# Nanobody variants against a Paraburkholderia BON domain-containing protein

Target, a BON domain-containing protein from Paraburkholderia: MTEASGGMTAPINPKDNFALRRRVYAAIAQHKEINAGNISVVVKRGVVTLDGTVADASQVGEATEITKGVPGVTSVTNRLTVKKPFGSQ

Starting nanobody, numbered sequentially along the chain: QVQLVETGGGLVQAGGSLRLSCVASGGTSNIRLIGWFRQAPGKERDFVAGISLSDGYIYYQDSVKGRFTISRDNAKNTVYLQMNSLKPEDTAVYYCKALYRRSPYDVRLYSVWGRGTLVTVSS

A model of the two together, with the target as the first chain:
């Protein structure tokens, strides 16, 4: 993952980071196939880190692309791993 | 709207290679992610590989890593899957899937599938 930050202005107010985090969760939650409760979203000056688990490998890319589309996000660091849902074989 | 057509499937001996193509048309500038999935008879459709069209990041299912390579040609609106060292368990119908936005202001991703192309790997 490459971050482009040459002169980009990120939020400097901690409440702006919190608001962006909530917008990211809301965007992910619009996609019912993804369990947003298993995803940790950390925001620092427009840079979003996604950590935690998703149900399958295709959701790693999907969650990342959803997050990139949220206004205020300048880059996404993807730390997601795959953990199949309970009872899935 | 966005449409996908897969080509390149066929019969190949174990150890051989095939290159699949996924050609996109209709609103292609809105496509964010293109992925390959496969479905063997009686099995669920499984993810194989994907490529972000926004930054080029590439995703692979572990079972194909090192054998399959995904790539794109933006001029032709085409994503390729180069499949090397093929095994009989790679036999499946391969589907291309695109995730796209309806507008730059819509955070929701929508999906569309191609019709699939059959790959048969004989032992």
């Amino acid at each position: 993952m490459t971050e482009a930050s040459g002169g980009m202005t990120a939020p400097i107010n901690p409440k702006d980071n919190f608001a962006l985090r909530r917008r990211v969760y809301a965007a992910i939650a619009q996609h019912k196939e993804i369990n947003a409760g298993n995803i940790s979203v950390v925001v620092k000056r427009g840079v979003v880190t996604l950590d935690g688990t998703v149900a399958d490998a295709s959701q790693v890319g999907e969650a990342t692309e959803i997050t990139k589309g949220v206004p205020g996000v300048t880059s996404v660091t993807n730390r997601l791993t795959v953990k199949k849902p309970f009872g899935s074989q | 709207q966005v449409q996908l057509v897969e080509t390149g499937g066929g019969l190949v001996q174990a150890g051989g290679s095939l290159r699949l193509s996924c050609v996109a048309s209709g609103g292609t500038s809105n496509i964010r992610l293109i992925g390959w999935f496969r479905q063997a008879p009686g099995k669920e459709r499984d993810f194989v590989a994907g490529i972000s069209l926004s930054d080029g990041y590439i995703y692979y299912q572990d079972s194909v890593k090192g054998r399959f390579t995904i790539s794109r040609d933006n001029a032709k609106n085409t994503v390729y899957l180069q499949m090397n060292s093929l095994k009989p368990e790679d036999t499946a119908v391969y589907y291309c899937k695109a995730l796209y936005r309806r507008s730059p202001y819509d955070v929701r991703l929508y999906s569309v599938w191609g019709r699939g192309t059959l790959v048969t790997v004989s032992s």

All structures here were modeled, so every effect on binding is a prediction rather than a measurement.

## 1. S52->I and S54->T

Between the S52->I/S54->T variant and the template (the best design so far), the better predicted binder was the template, by far. In CDR2, S52 had hydrogen-bonded to target E65, whereas I52 only packed against target G61, T64 and E65. T54 preserved the bonds of S54 to target E65 and K68. Placing a hydrocarbon where a hydroxyl had served the carboxylate was plausibly costly, though CDR3 contacts were also lost.

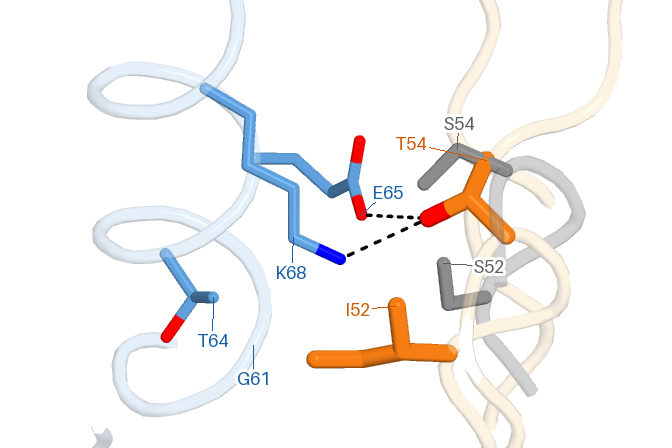
S52->I and S54->T with target G61, T64, E65 and K68; old side chains are gray, new ones orange and target residues blue. In every panel, a dashed line is a polar contact in that particular model; some don't hold up in repeat predictions, and the text doesn't count them.

## 2. R32->K and D55->E

R32->K with D55->E lowered predicted affinity. K32 in CDR1 still packed on target E65, and E55 in CDR2 kept the salt bridge to target K68. However, the bonds from binder S52 to target E65 and from the binder L109 backbone to target H31 disappeared. Conserving charge did not preserve the surrounding contacts.

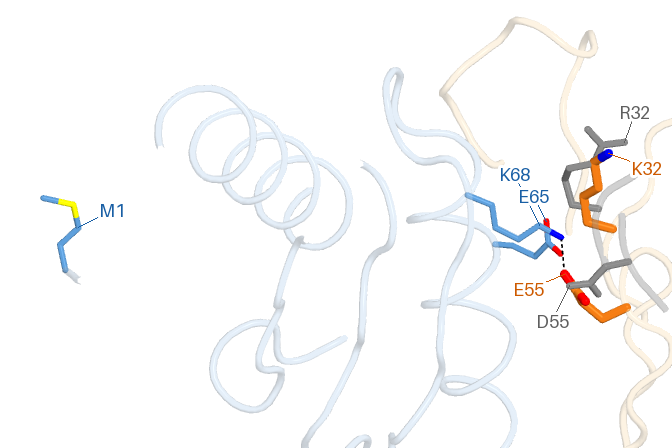
D55->E and R32->K with target M1, E65 and K68.

## 3. I34->V and D55->I

Carrying I34->V and D55->I, the modeled complex appeared far less stable than the template and had no reliable binding pose. I34 in CDR1 had made no steady contact, while D55 had paired with target K68. Isoleucine cannot form that salt bridge, a likely cost, although an indirect effect of V34 remained possible.

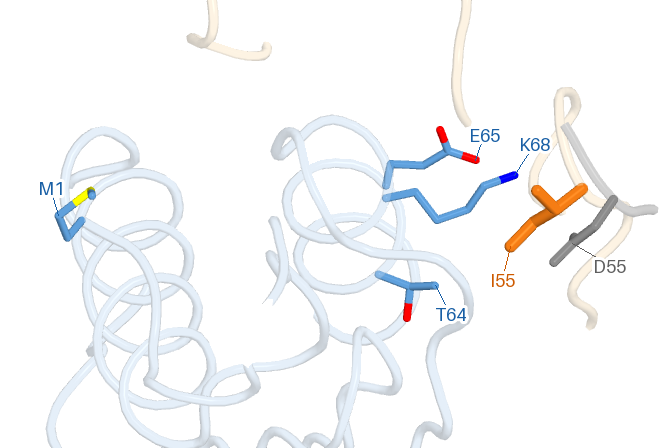
D55->I with target M1, T64, E65 and K68.

## 4. Y57->N and L109->H

Next to the template, the Y57->N/L109->H variant was predicted to bind better, and it became the new template. Position 57 in CDR2 made no steady contact before or after. In CDR3, H109 packed on target I66 but gave up the leucine's contacts with target H31 and E65. Binder K97 gained a salt bridge to target E33, which may have outweighed these losses and those at binder R101 and V107. Neither mutation could be credited alone.

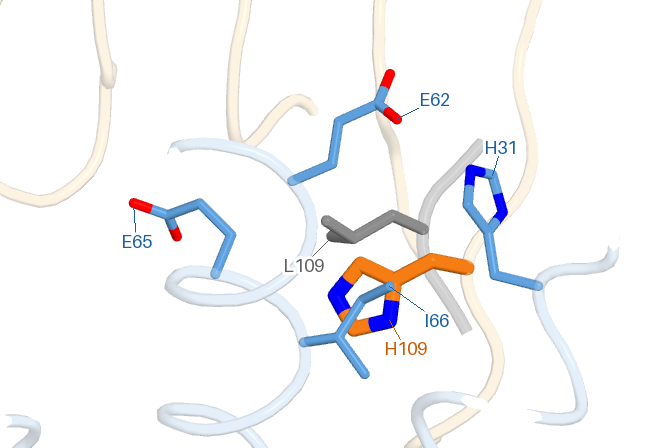
L109->H with target H31, E62, E65 and I66.

## 5. K97->Y and L99->Y

Of the template and the K97->Y/L99->Y variant, the template was much the better predicted binder; the variant could not be placed with confidence. In CDR3, K97 had bridged target E33 and E62, and L99 had packed on target E62. The tyrosines removed a positive charge and added bulk at this acidic patch, either of which could have disrupted it.

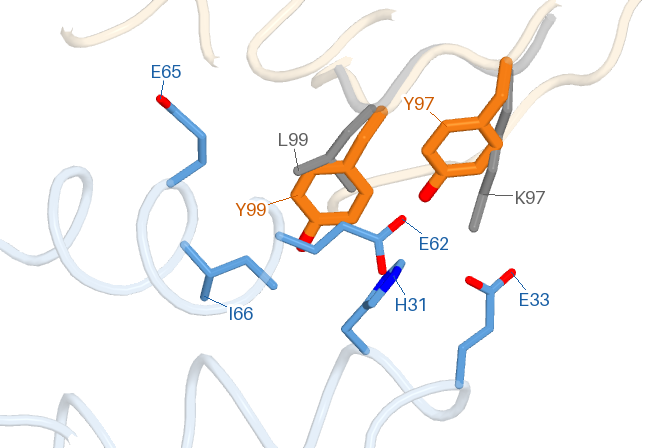
L99->Y and K97->Y overlaid on the template's pose, with target H31, E33, E62, E65 and I66.

## 6. L33->P and Y59->R

L33->P with Y59->R sharply reduced predicted affinity and left the pose uncertain. L33 in CDR1 had rested on target G61 and E62, and Y59 in CDR2 on target V60 and G61. Both thus covered the helix where glycine leaves room for a side chain. Proline also constrains the backbone and may have distorted CDR1, but the two effects were not separated.

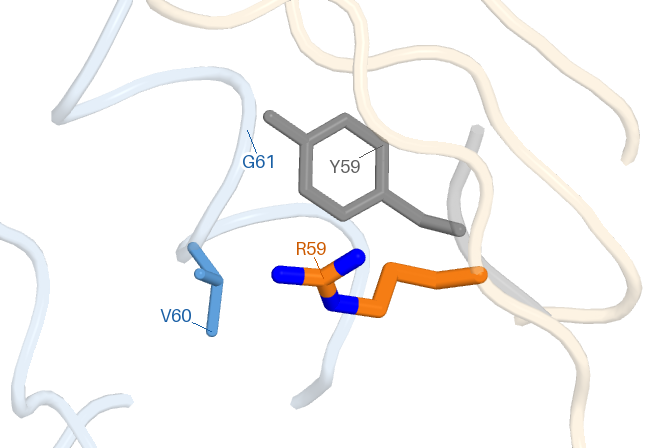
Y59->R overlaid on the template's pose, with target V60 and G61.

## 7. L33->D and V107->L

With L33->D and V107->L, the predicted complex was much less stable than the template, and no dependable pose emerged. V107 in CDR3 had only grazed the target. D33 seemed the likelier cause, since it replaced the leucine lying on target G61 and E62 with a negative charge beside an acidic surface.

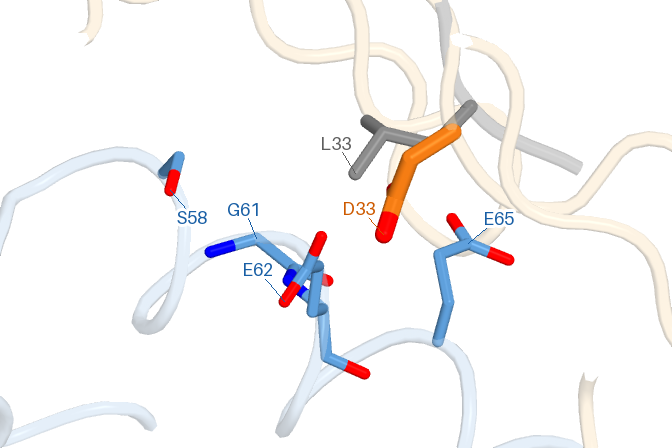
L33->D overlaid on the template's pose, with target S58, G61, E62 and E65.

## 8. Y59->W and S111->G

The Y59->W/S111->G variant was predicted to bind worse than the template. W59 kept the tyrosine's contact with target G61 but not with V60. In CDR3, glycine erased the light contacts of S111 with target H31 and E33. Both losses may have contributed, and new packing of binder L33 on target E65 did not compensate.

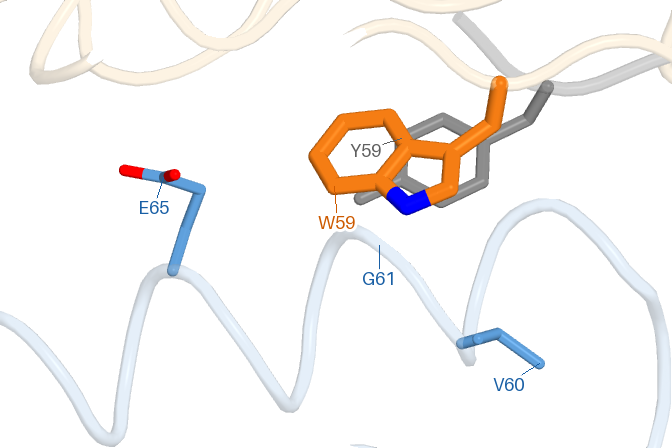
Y59->W with target V60, G61 and E65.

## 9. L33->P and S52->L

Between the L33->P/S52->L variant and the template, the predictions strongly favored the template, and the variant had no well-defined pose. The mutations removed the leucine covering target G61 and E62 and the hydroxyl bonded to target E65. Both variants containing P33 had now lost their pose, which cast suspicion on the proline without isolating it.

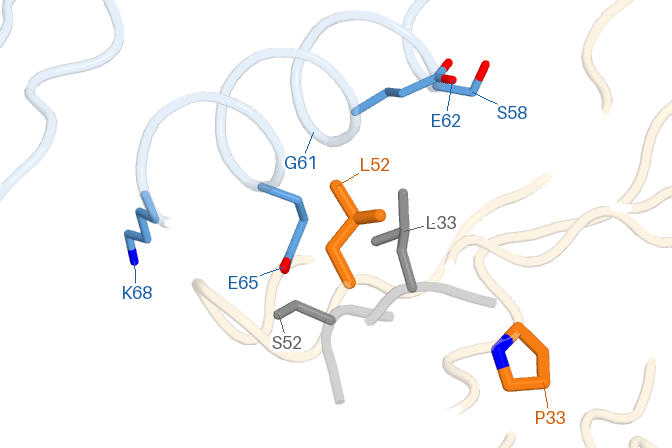
S52->L and L33->P with target S58, G61, E62, E65 and K68.

## 10. Y59->F and H109->D

Y59->F with H109->D caused a large drop in predicted affinity. F59 retained contact with target G61 but not V60. Where H109 had packed on target I66, D109 only brushed it and target H31; a short, charged side chain is probably a poor cover for isoleucine. Binder L33 and L99 also lost packing, which outweighed, or at least accompanied, new bonds from binder R32 and R101 to the target backbone.

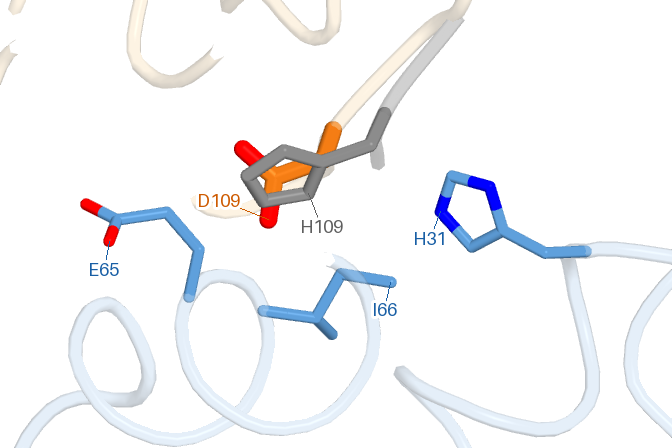
H109->D with target H31, E65 and I66.

## 11. R32->K and S52->T

Carrying R32->K and S52->T, the modeled complex appeared less stable than the template. K32 packed on target E65 as arginine had. T52 touched E65 but no longer hydrogen-bonded to it, and binder S54 lost its bond to target K68. Threonine's extra methyl group may have turned the hydroxyl away from its partner.

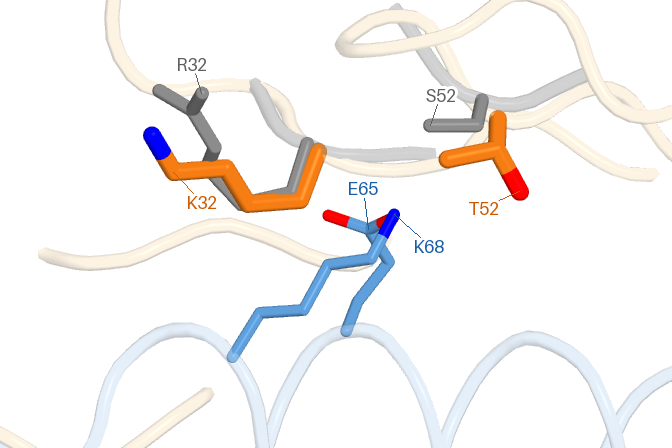
S52->T and R32->K with target E65 and K68.

## 12. R32->Y and D55->G

Relative to the template, the R32->Y/D55->G variant was predicted to bind far worse. Y32 extended its packing from target E65 to I66, but G55 could not keep the salt bridge to target K68. The pose shifted, and binder S54 also released K68. Added aromatic contact apparently could not replace the charged and polar interactions.

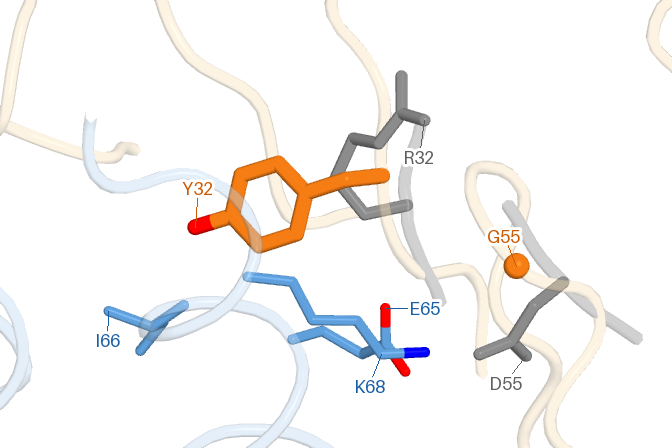
R32->Y and D55->G with target E65, I66 and K68.

## 13. R108->K and H109->Y

Of the template and the R108->K/H109->Y variant, neither was clearly the better predicted binder, so the template was retained. K108 in CDR3, like the arginine, only skimmed target Q30. Y109 kept the packing on target I66 and added a hydrogen bond to the target E65 backbone. The larger ring was accommodated without a net gain in this pairing.

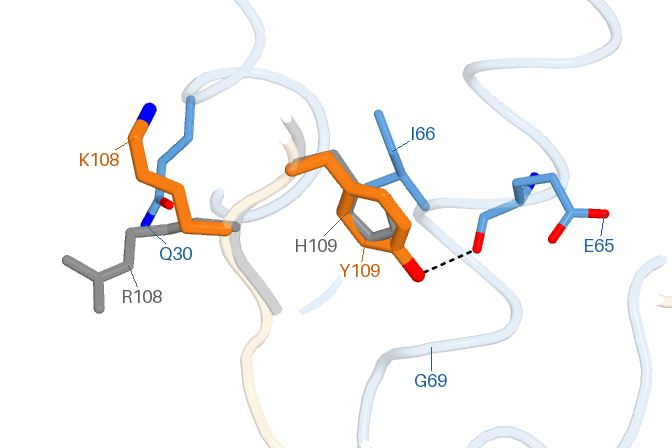
H109->Y and R108->K with target Q30, E65, I66 and G69.

## 14. S54->H and K97->R

S54->H with K97->R greatly lowered predicted affinity. S54 had hydrogen-bonded to target E65 and K68, whereas H54 made no steady contact. R97 kept the salt bridge to target E62 but lost the one to E33. Both sites seemed to depend on side-chain shape as well as polarity.

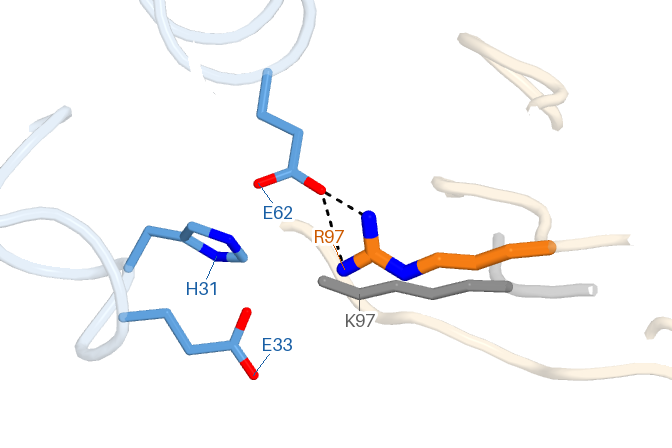
K97->R with target H31, E33 and E62.

## 15. Y59->R and H109->Y

Carrying Y59->R and H109->Y, the modeled complex appeared more stable than the template, and this variant replaced it. Y109 packed on target H31 as well as I66 and formed a backbone-to-backbone hydrogen bond with target Q30. R59 gave up the tyrosine's packing and only grazed target G61. Framework contacts rearranged: binder F37 reached target A57 and binder E44 reached target K84, while binder F47 left target A57 and S58.

Since Y109 had brought no gain alongside K108, the benefit may have depended on the combination. The tolerance of R59 here also pointed to P33 as the main problem in variant 6.

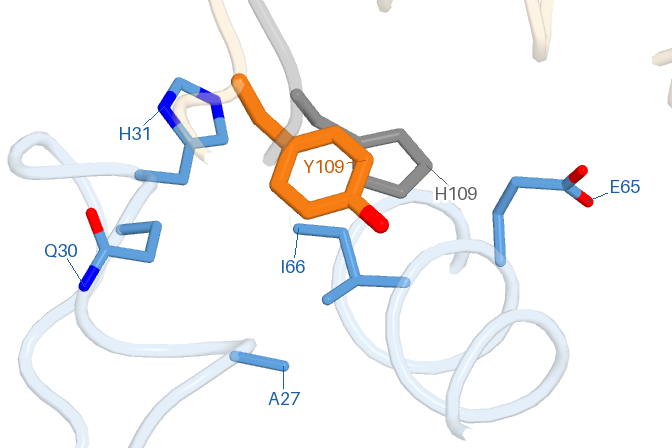
H109->Y with target A27, Q30, H31, E65 and I66.

## 16. R32->K and Y109->N

Next to the new template, the R32->K/Y109->N variant was predicted to bind worse. K32 packed on target E65 but lacked the salt bridge that R32 made in this template. N109 still touched target I66 and bonded to H31 through its backbone, but lost the tyrosine's packing on H31 and bond to Q30. All three K32 variants had fallen short, although each carried a second mutation.

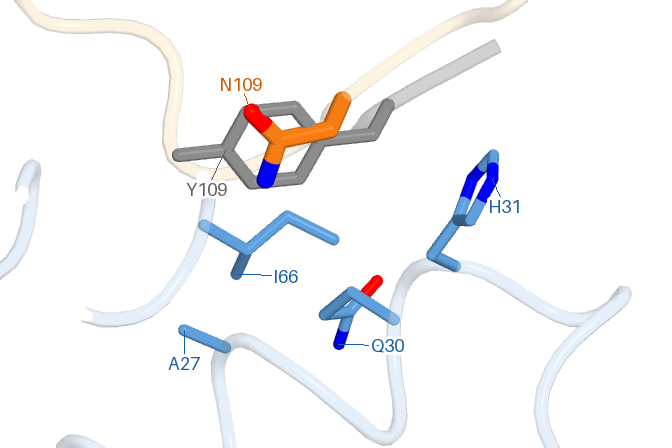
Y109->N with target A27, Q30, H31 and I66.

## 17. V107->T and S111->D

Between the template and the V107->T/S111->D variant, the better predicted binder was the template. T107 turned a marginal contact with target Q30 into a hydrogen bond. S111 had bonded to target H31 and E62; D111 kept only the H31 bond and brought negative charge close to target E33 and E62. Repulsion probably outweighed the gain.

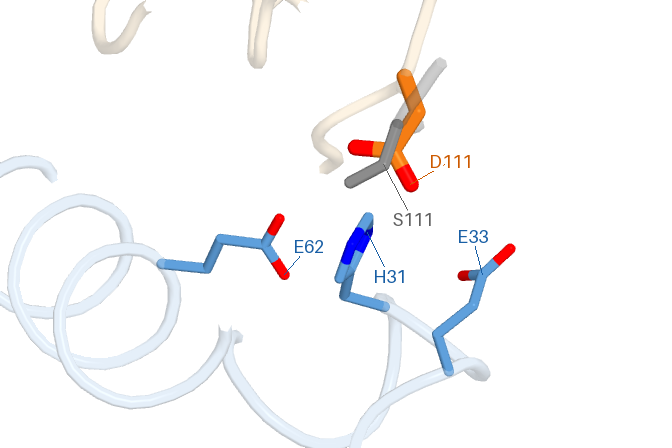
S111->D with target H31, E33 and E62.

## 18. S52->T and N57->H

S52->T with N57->H reduced predicted affinity substantially. T52 again failed to reproduce the serine's hydrogen bond to target E65, and H57 lost the faint contact of N57 with target K68. Binder L33, E44 and L99 each shed a packing contact. The result reinforced the inference that a branched side chain fitted poorly at position 52.

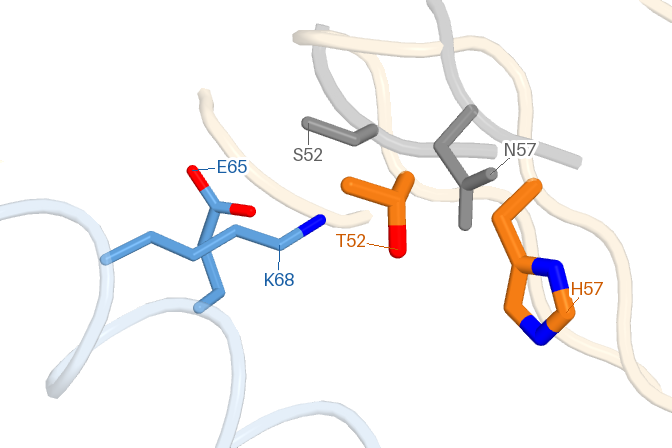
S52->T and N57->H with target E65 and K68.

## 19. R59->L and L99->V

With R59->L and L99->V, the predicted complex was far less stable than the template. L59 gained packing on target V60. L99 had spanned target H31, E62, E65 and I66, but the shorter V99 reached only E62. The pose shifted, and binder K97 lost a hydrogen bond to target S58. Underfilling this central site was the likelier cause.

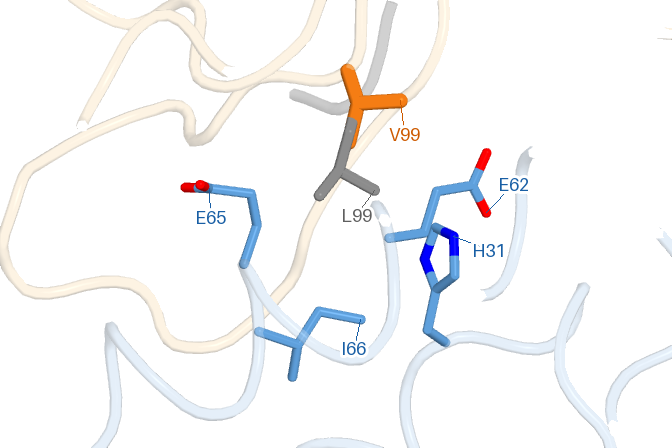
L99->V with target H31, E62, E65 and I66.

## The best design and what the target favors

Variant 15 was the best design overall. It carried Y57->N, Y59->R and L109->Y, had a confidently modeled interface and was predicted to bind better than the starting nanobody.

Final sequence: QVQLVETGGGLVQAGGSLRLSCVASGGTSNIRLIGWFRQAPGKERDFVAGISLSDGNIRYQDSVKGRFTISRDNAKNTVYLQMNSLKPEDTAVYYCKALYRRSPYDVRYYSVWGRGTLVTVSS

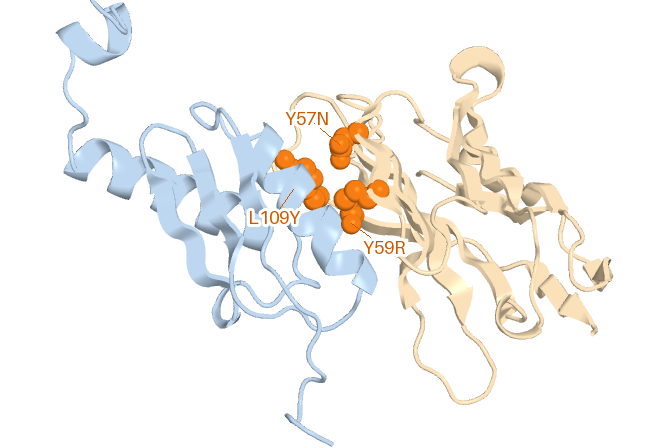
The final complex, with the target pale blue, the binder pale orange and side chains that differ from the start as orange spheres.

Because mutations were always paired, preferences at single positions remained inferences. The predictions favored a binder that covered the target helix from A57 to K68 and reached the loop holding H31 and E33. Packing rested on leucines at binder positions 33 and 99 and on a ring at 109, with tyrosine spanning target H31 and I66. Framework residues F37 and W113 covered target S58.

The target's charges called for closely matched partners. Binder K97 bridged target E33 and E62, while binder R32, D55 and E44 paired with target E65, K68 and K84, respectively. Small serine hydroxyls were favored at binder positions 52 and 54, facing target E65, and at 111, facing target H31 and E62.

The predictions disfavored acidic residues at binder positions 33, 109 and 111, proline at 33, larger side chains at 52 and 54, a shorter or bulkier one at 99, and loss of the charge at 55. Even conservative exchanges such as R32->K, S52->T and K97->R appeared only in variants with weaker predicted binding.